# A nanobody against a Halanaerobium PD-(D/E)XK nuclease superfamily protein

The starting design was a 113-residue nanobody set against a PD-(D/E)XK nuclease superfamily protein from Halanaerobium, possibly a single domain of it. All structures and binding outcomes here were computed, and none was measured.

Target sequence: MTEAEMVKICYDKFKVNNNYKNIIREVPFLSRSIDMVLVTHKNEIVSIEFKLKNWKQAIKQALDHKNGADRAYICMPEPPTGFNKLFIEELKERGIGLIEFNPADDAINFIIEAEKNDNRWFPNINSLKDIVNRIANKKIFAI

Starting nanobody: DVQLQASGGGSVQAGGSLRLSCVASQNIFGFISVGWYRQVPGSQRERVALIMDDKTFYAGSVEGRFTISRDNAKNSIYLQMNNLKPEDSAVYYCRAQLDGLYWGQGTQVTVSS

In silico complex, binder last:
């Protein structure tokens, strides 16, 4: 299973359950691309970084997301050895959530909830909410 | 090493109930996760239920019928299985995660029509 395949499966599942106002892939932010952004019906911005194995890199990327997102998640399959203890500790310490992807049945589970990020350390004209709103409006009018 | 001993399996008719128990060799309070898995011969072991971060998760096939719980004072993990169906027949294993994954010995559950 590739990372792109996992992203597509999760995207399709998030669309089906109608729990989100918008689901956007490959969202530009801070000269990088966020793999997926979920917009809740309460207009919270939820970022998801997808990784198959490299949880250290996933944390670095999710910390970047916290500059704009209300909640940041990492989505990974559980490795054969179980999730690394240091990974779990880092997630809880930094308030980053964990979504488990099960490749056997394509199930997705929010097994650690992200903490709401109420910090606005870096306001500017290109905040993640503005970027997401522009993309969402373009999709509505672009057919 | 963490040692886990599962028990409580047996034979029951469809619609019946069973309660599985798993006793850990040490205090389970510090475990990252605890769960129940099952395996039918020739198939991969599948997760049935999990407790992580005080939240519970269930496979879709058992949701509403099975309940996972733990008793930290007894270092025990339970699976209450209600409204059992023939497709629930399997060897059931408890699993715990601390510094790695630890598995209990299997306990057979057989549900007849």
């Amino acid at each position: 299973m590739t990372e792109a395949e996992m992203v597509k499966i999760c995207y399709d599942k998030f669309k089906v359950n109608n729990n989100y106002k918008n689901i956007i892939r490959e969202v530009p932010f801070l000269s990088r691309s966020i793999d997926m952004v979920l917009v809740t019906h309460k207009n919270e911005i939820v970022s998801i970084e997808f990784k198959l194995k490299n949880w250290k890199q996933a944390i670095k990327q999710a910390l970047d997301h916290k500059n704009g997102a209300d909640r940041a998640y990492i989505c990974m399959p559980e490795p054969p050895t179980g999730f690394n203890k240091l990974f779990i500790e880092e997630l809880k310490e930094r308030g980053i959530g964990l979504i488990e992807f099960n490749p056997a049945d394509d199930a997705i589970n929010f097994i650690i909830e992200a903490e709401k990020n109420d910090n606005r350390w870096f306001p500017n004209i290109n905040s993640l909410k503005d970027i997401v709103n522009r993309i969402a409006n373009k999709k509505i009018f672009a057919i | 090493d963490v040692q886990l001993q599962a028990s409580g399996g047996g034979s029951v008719q469809a619609g019946g109930s069973l309660r599985l128990s798993c006793v850990a060799s040490q205090n389970i309070f510090g475990f990252i996760s605890v769960g129940w898995y099952r395996q039918v011969p020739g198939s991969q072991r599948e997760r049935v239920a999990l407790i992580m971060d005080d939240k519970t998760f269930y496979a879709g096939s058992v949701e509403g019928r099975f309940t996972i719980s733990r008793d930290n004072a007894k270092n025990s993990i339970y699976l209450q299985m209600n409204n059992l169906k023939p497709e629930d027949s399997a060897v059931y294993y408890c699993r715990a995660q601390l510094d790695g994954l630890y598995w209990g010995q299997g306990t057979q559950v057989t549900v007849s029509s």

Numbering runs sequentially along each chain, with no antibody scheme applied.

The binder's CDR2 lay across a helix and a strand of the target. Its M52 packed on target I88, I111 and I112, and its F57 on N109, F110 and I111, while D53 and K55 formed salt bridges with target K92 and E113. From CDR1, I32 rested on the helix at K85 and I88. From CDR3, Q97 and L101 met the target loop spanning T81 to F83. Binder R95 paired with target E78, and the framework's R47 with E100.

## CDR2 against the target's helix

With K to Y at position 55, affinity was estimated to be far higher than that of the starting design. The lysine had bridged to target E113 and hydrogen-bonded to the backbone of F110. The tyrosine packed on target K92 and I112 instead, and new salt bridges joined binder R47 to target E78 and binder D54 to K92. In this setting, the ring's packing and the added bridges apparently outweighed the lost bonds. This variant became the working design.

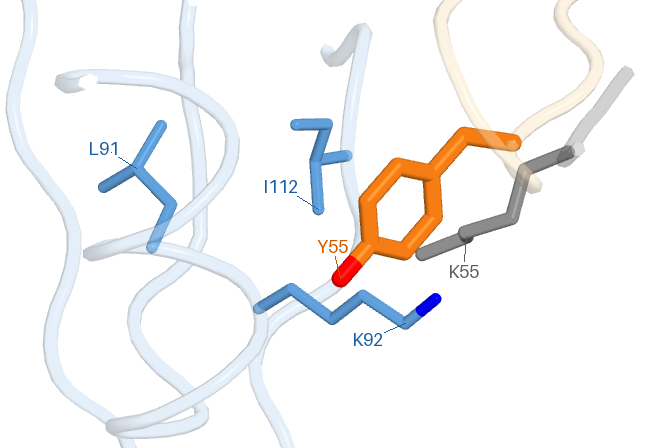
K to Y at position 55 near target L91, K92 and I112, with the old binder laid onto the new pose, the old side chain gray, the new one orange and target residues blue. Only one of the repeated predictions is pictured each time, with dashes for its possible hydrogen bonds; some don't hold up in repeat predictions, and the text doesn't count them.

In the variant with D to L at position 53, the binder's predicted hold was stronger. The aspartate's salt bridge to target K92 gave way to leucine packing on K85 and I88, and binder Y55 now reached I88 too. Leucine probably suited the nonpolar surface formed by the isoleucine and the lysine's carbon chain. The edit joined Y55 in the working design.

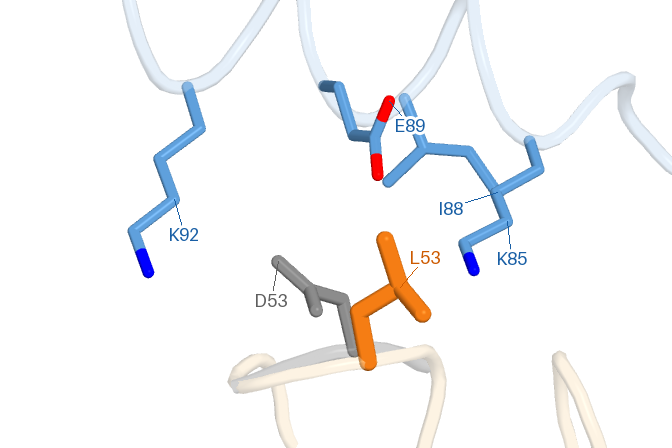
D to L at position 53, with target K85, I88, E89 and K92.

## The loop, the helix and E78

The variant with Q to N at position 97 was probably a far weaker binder than the working design. The glutamine had hydrogen-bonded to the backbone of target T81 and F83 and packed on G82. Asparagine, one carbon shorter, kept only the F83 bond, and binder Y55 also came off target I88 and K92. Reach seemed to matter along this loop, and Q97 stayed.

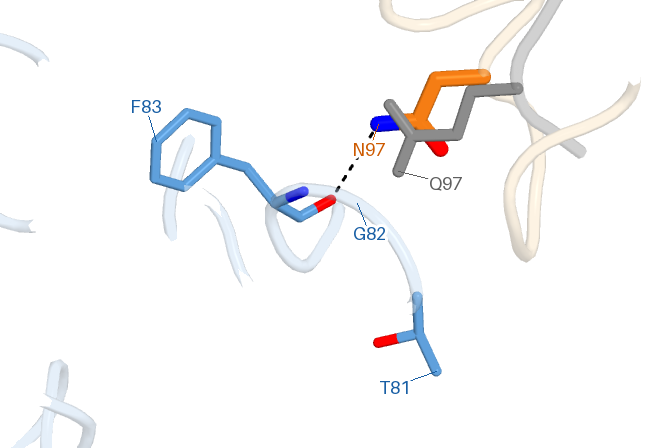
Q to N at position 97, with target T81, G82 and F83.

The edit Y to D at position 55 brought a large impairment in modelled binding. The aspartate formed a salt bridge with target K92 but gave up the ring's packing on I88 and I112. A charge pair was apparently poor compensation for leaving a small acid beside those isoleucines, so the tyrosine was kept.

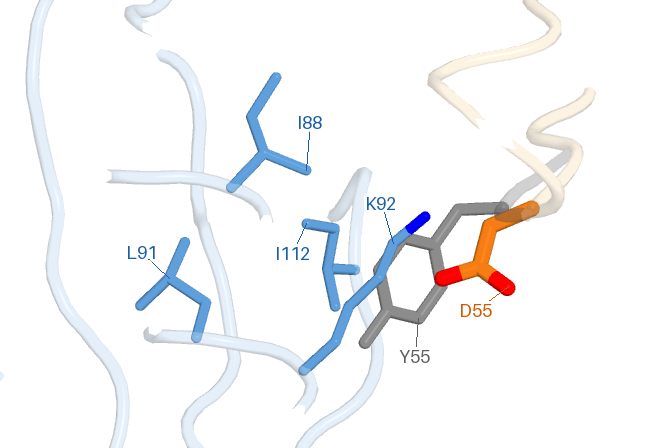
Y to D at position 55, with target I88, L91, K92 and I112.

Given R to N at position 95, the binder was expected to bind far worse. The arginine had paired with target E78, which a short, neutral amide could not do in the same way. The variant found no reliable placement on the target, suggesting that the bridge helped anchor the complex. It was dropped.

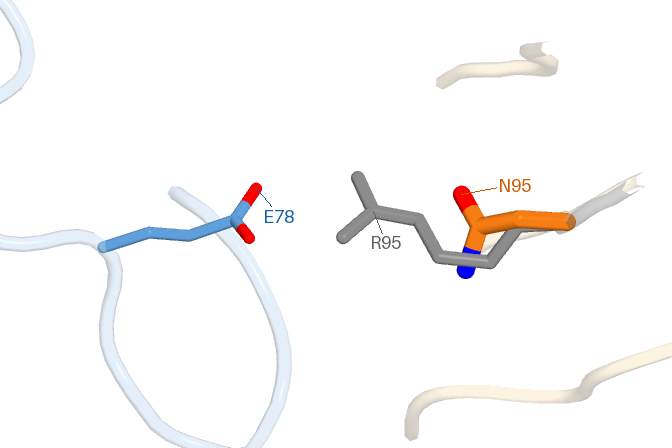
R to N at position 95 near target E78, with the variant laid onto the earlier design's pose.

With R to Y at position 95 and L to Y at position 101, estimated affinity was far below that of the working design. The edits removed the bridge to target E78 and put a larger ring where leucine had packed on P80, T81 and G82. No convincing complex emerged, and neither edit was kept. Losing the arginine could have been enough, so Y101 itself remained hard to judge.

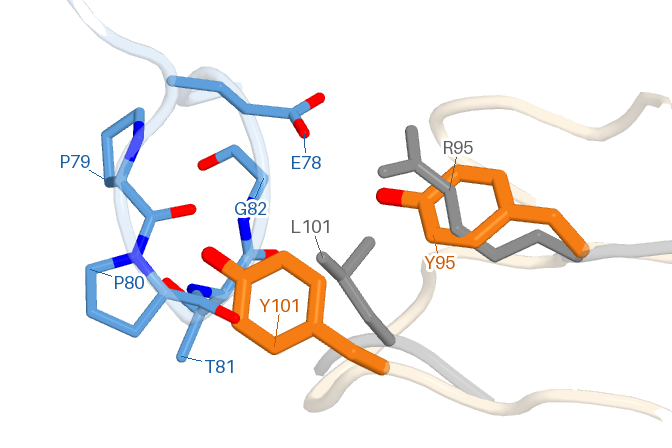
R to Y at position 95 and L to Y at position 101, laid onto the earlier design's pose beside target E78 through G82.

## The acidic patch and the strand

In the variant with L to R at position 50, the predicted hold was weaker. The leucine had only grazed target I111, whereas the arginine bridged to both E78 and E100. However, binder R47 lost its own bridge to E78, M52 came off target I112, and F57 came off F110. The newcomer may have competed for acids that were already paired while disturbing the packing nearby. L50 stayed.

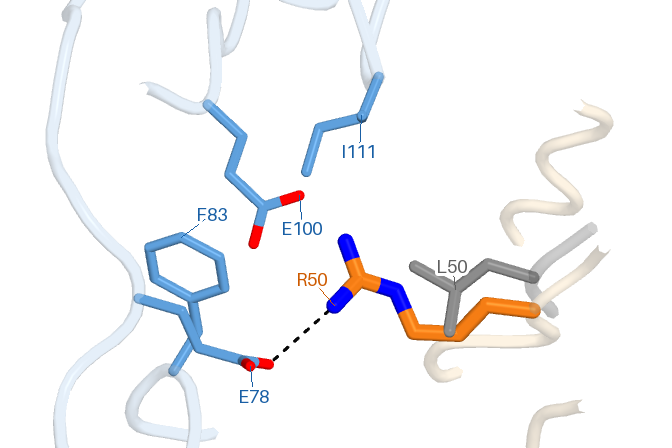
L to R at position 50, with target E78, F83, E100 and I111.

The variant with L to Q at position 50 and L to N at position 101 was probably a much weaker binder. Polar amides replaced both the light touch on target I111 and the packing on P80, T81 and G82, and the binder's position became uncertain. Lost nonpolar contact was a plausible cause, though it could not be assigned to either site. Both leucines were retained.

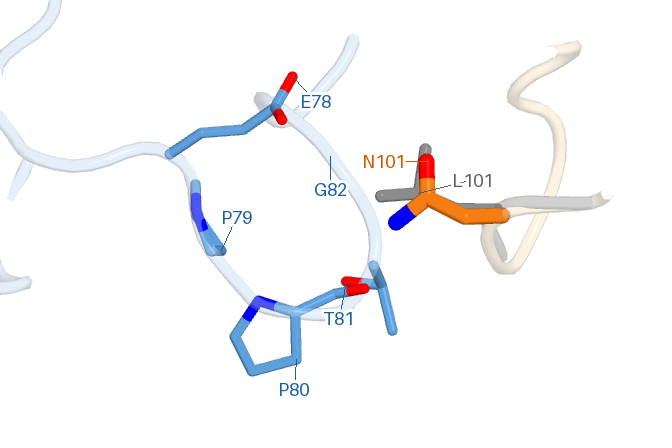
L to N at position 101 beside target E78 through G82, with the variant laid onto the earlier design's pose.

Combining F to I at position 57 with L to V at position 98 had essentially no net effect on modelled binding. Of the phenylalanine's target partners N109, F110 and I111, isoleucine kept only N109, and neither residue at 98 made steady contact. The pose shifted, with binder M52 trading target I88 and I112 for I111, L53 gaining I112, and Y55 gaining F110. The repacking seemed to offset the losses, and the working design was unchanged.

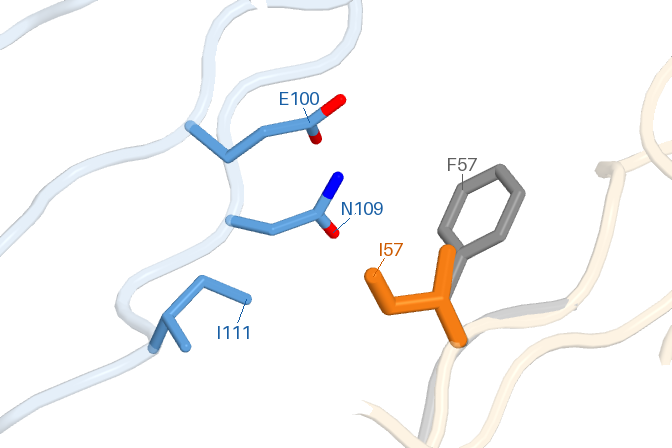
F to I at position 57 near target E100, N109 and I111, with the old binder laid onto the new pose.

Given R to L at position 95, the binder was expected to bind much worse. The bridge to target E78 was gone, and again no dependable pose was found. Amide, aromatic and aliphatic replacements had now fared alike, pointing to a need for the arginine's charge and reach. R95 remained.

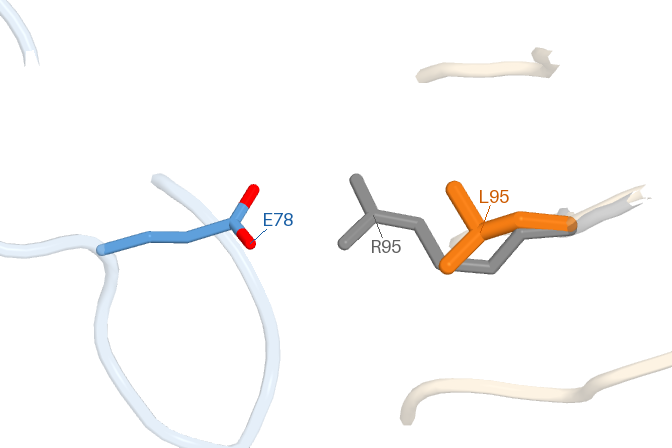
R to L at position 95 near target E78, with the variant laid onto the earlier design's pose.

With Y to F at position 55 and F to Y at position 57, estimated affinity was close to that of the working design. F55 packed on target I88, K92 and I112 just as the tyrosine had. Y57 kept the packing on target N109, F110 and I111 and added a hydrogen bond to N109. The rings seemed to matter more than their hydroxyls, although opposing effects could have cancelled. The pair was not adopted.

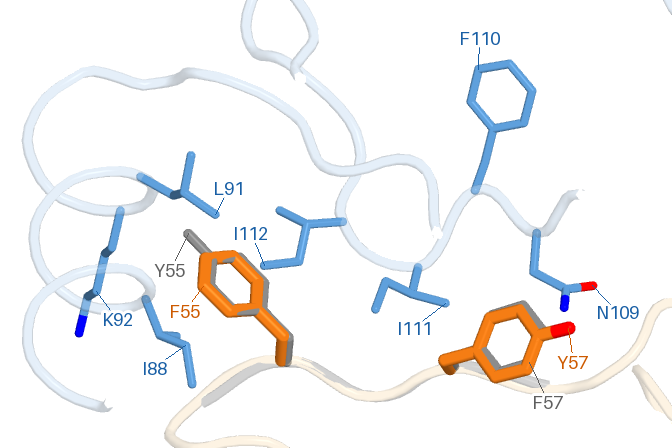
Y to F at position 55 and F to Y at position 57, with target I88, L91, K92 and N109 through I112.

## CDR1 and CDR2 along the helix and strand

In the variant with I to V at position 32, the predicted hold was about the same. Valine packed on target K85 as isoleucine had, although binder Q97 lost its hydrogen bond to the T81 backbone. Either branched side chain seemed adequate here, and I32 stayed. The result also suggested that the lost T81 bond alone had not explained the asparagine's cost at position 97.

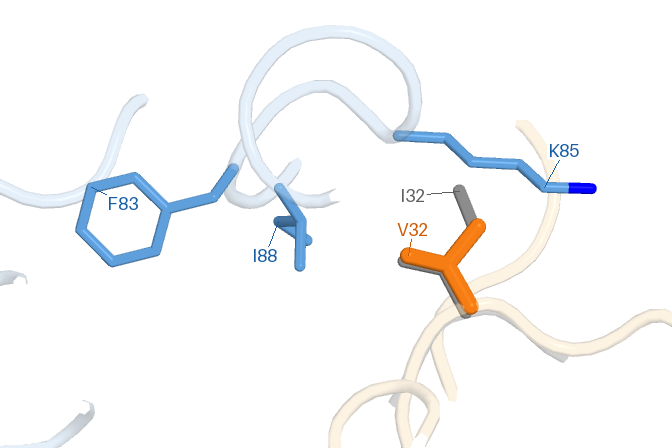
I to V at position 32, with target F83, K85 and I88.

The variant with Y to E at position 55 was probably a weaker binder than the working design. Glutamate still packed on target K92 and I112, but it lost I88 and made no salt bridge. Its longer chain may have preserved some of the packing that aspartate could not, which would fit the smaller penalty. Y55 was retained.

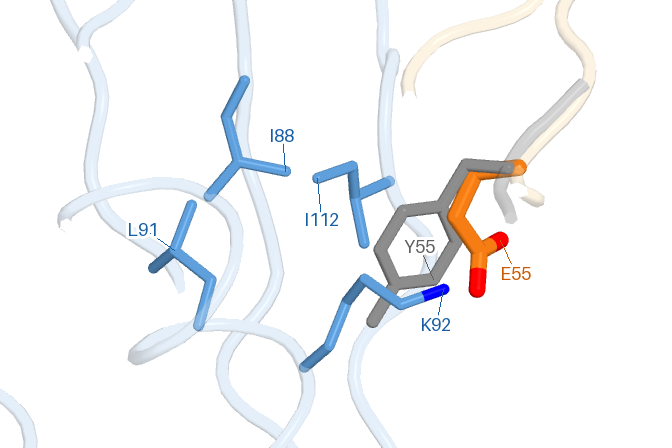
Y to E at position 55, with target I88, L91, K92 and I112.

The edit L to A at position 53 impaired modelled binding. Leucine had packed on target K85 and I88, while alanine just brushed I88. Binder Y55 also lost target I88, and binder L101 lost P80. The site appeared to need bulk as well as nonpolar character, so the leucine stayed.

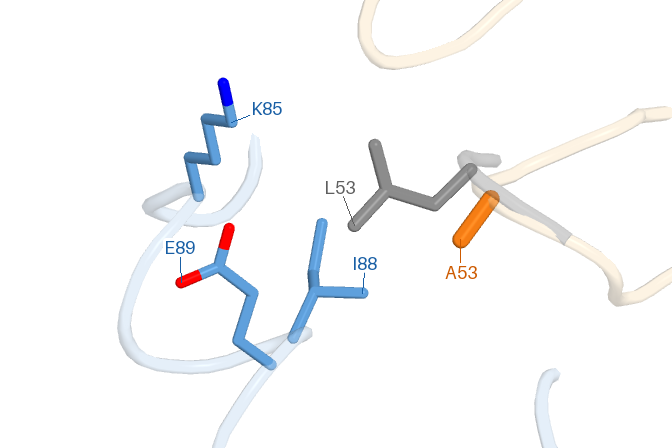
L to A at position 53, with target K85, I88 and E89.

Given L to D at position 53 and G to N at position 100, the binder was expected to bind far worse. The first edit removed the leucine that packed on target K85 and I88, and the second added a side chain where glycine had skimmed T81. No trustworthy pose resulted, and both were discarded. Earlier designs had docked with D53, so the asparagine or the combination may have contributed, perhaps by straining CDR3.

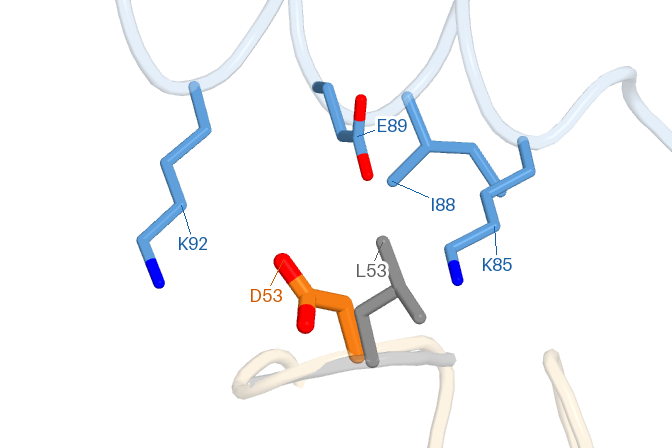
L to D at position 53, with target K85, I88, E89 and K92.

With Y to K at position 55 and F to I at position 57, affinity was estimated to be higher than that of the working design. K55 packed on target I111, leaving the tyrosine's partners I88, K92 and I112, and did not recover its original bridge to E113. I57 kept only target N109 of the phenylalanine's contacts. The pose shifted, bringing binder L53 onto target I111 and I112, while M52 exchanged I88 and I112 for I111.

The contacts did not fully explain the gain. Lysine had been less favorable than tyrosine alongside D53 and F57, and I57 had brought no benefit when paired with V98. The residues probably worked together in the shifted pose, and both edits were carried forward.

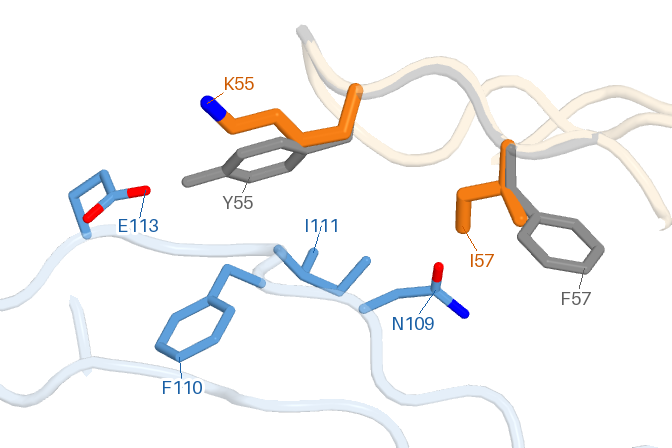
Y to K at position 55 and F to I at position 57 near target N109, F110, I111 and E113, with the old binder laid onto the new pose.

## The interface as a whole

That variant was the best overall, with a confidently modelled interface and far stronger predicted binding than the start. Because position 55 had returned to lysine, it differed from the starting design only by D to L at position 53 and F to I at position 57.

Final nanobody: DVQLQASGGGSVQAGGSLRLSCVASQNIFGFISVGWYRQVPGSQRERVALIMLDKTIYAGSVEGRFTISRDNAKNSIYLQMNNLKPEDSAVYYCRAQLDGLYWGQGTQVTVSS

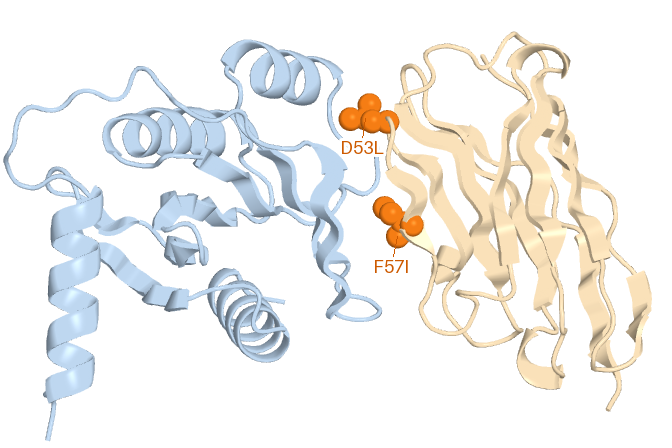
The whole final complex, with the target pale blue, the binder pale orange and the side chains that differ from the start as orange spheres.

The predictions favored a nonpolar center on target I88, I111 and I112, covered by binder M52 and a sizeable hydrophobic residue such as leucine at 53, with isoleucine or valine at 32 against the helix. Beside it, they favored binder R95 on target E78, supported by R47 on E78 and E100. The target's T81 to F83 loop was best met by the long amide of binder Q97, with L101 alongside, though position 101 was never edited alone.

Binder positions 55 and 57 were best chosen together. Aromatic rings at both suited one pose, while lysine and isoleucine, with L53 in place, suited the shifted pose that was predicted to bind best.

The predictions argued against replacing R95, shortening Q97, shrinking L53, putting an acid at 55 or adding an arginine at 50. New salt bridges did not pay for themselves when they came at the expense of existing packing.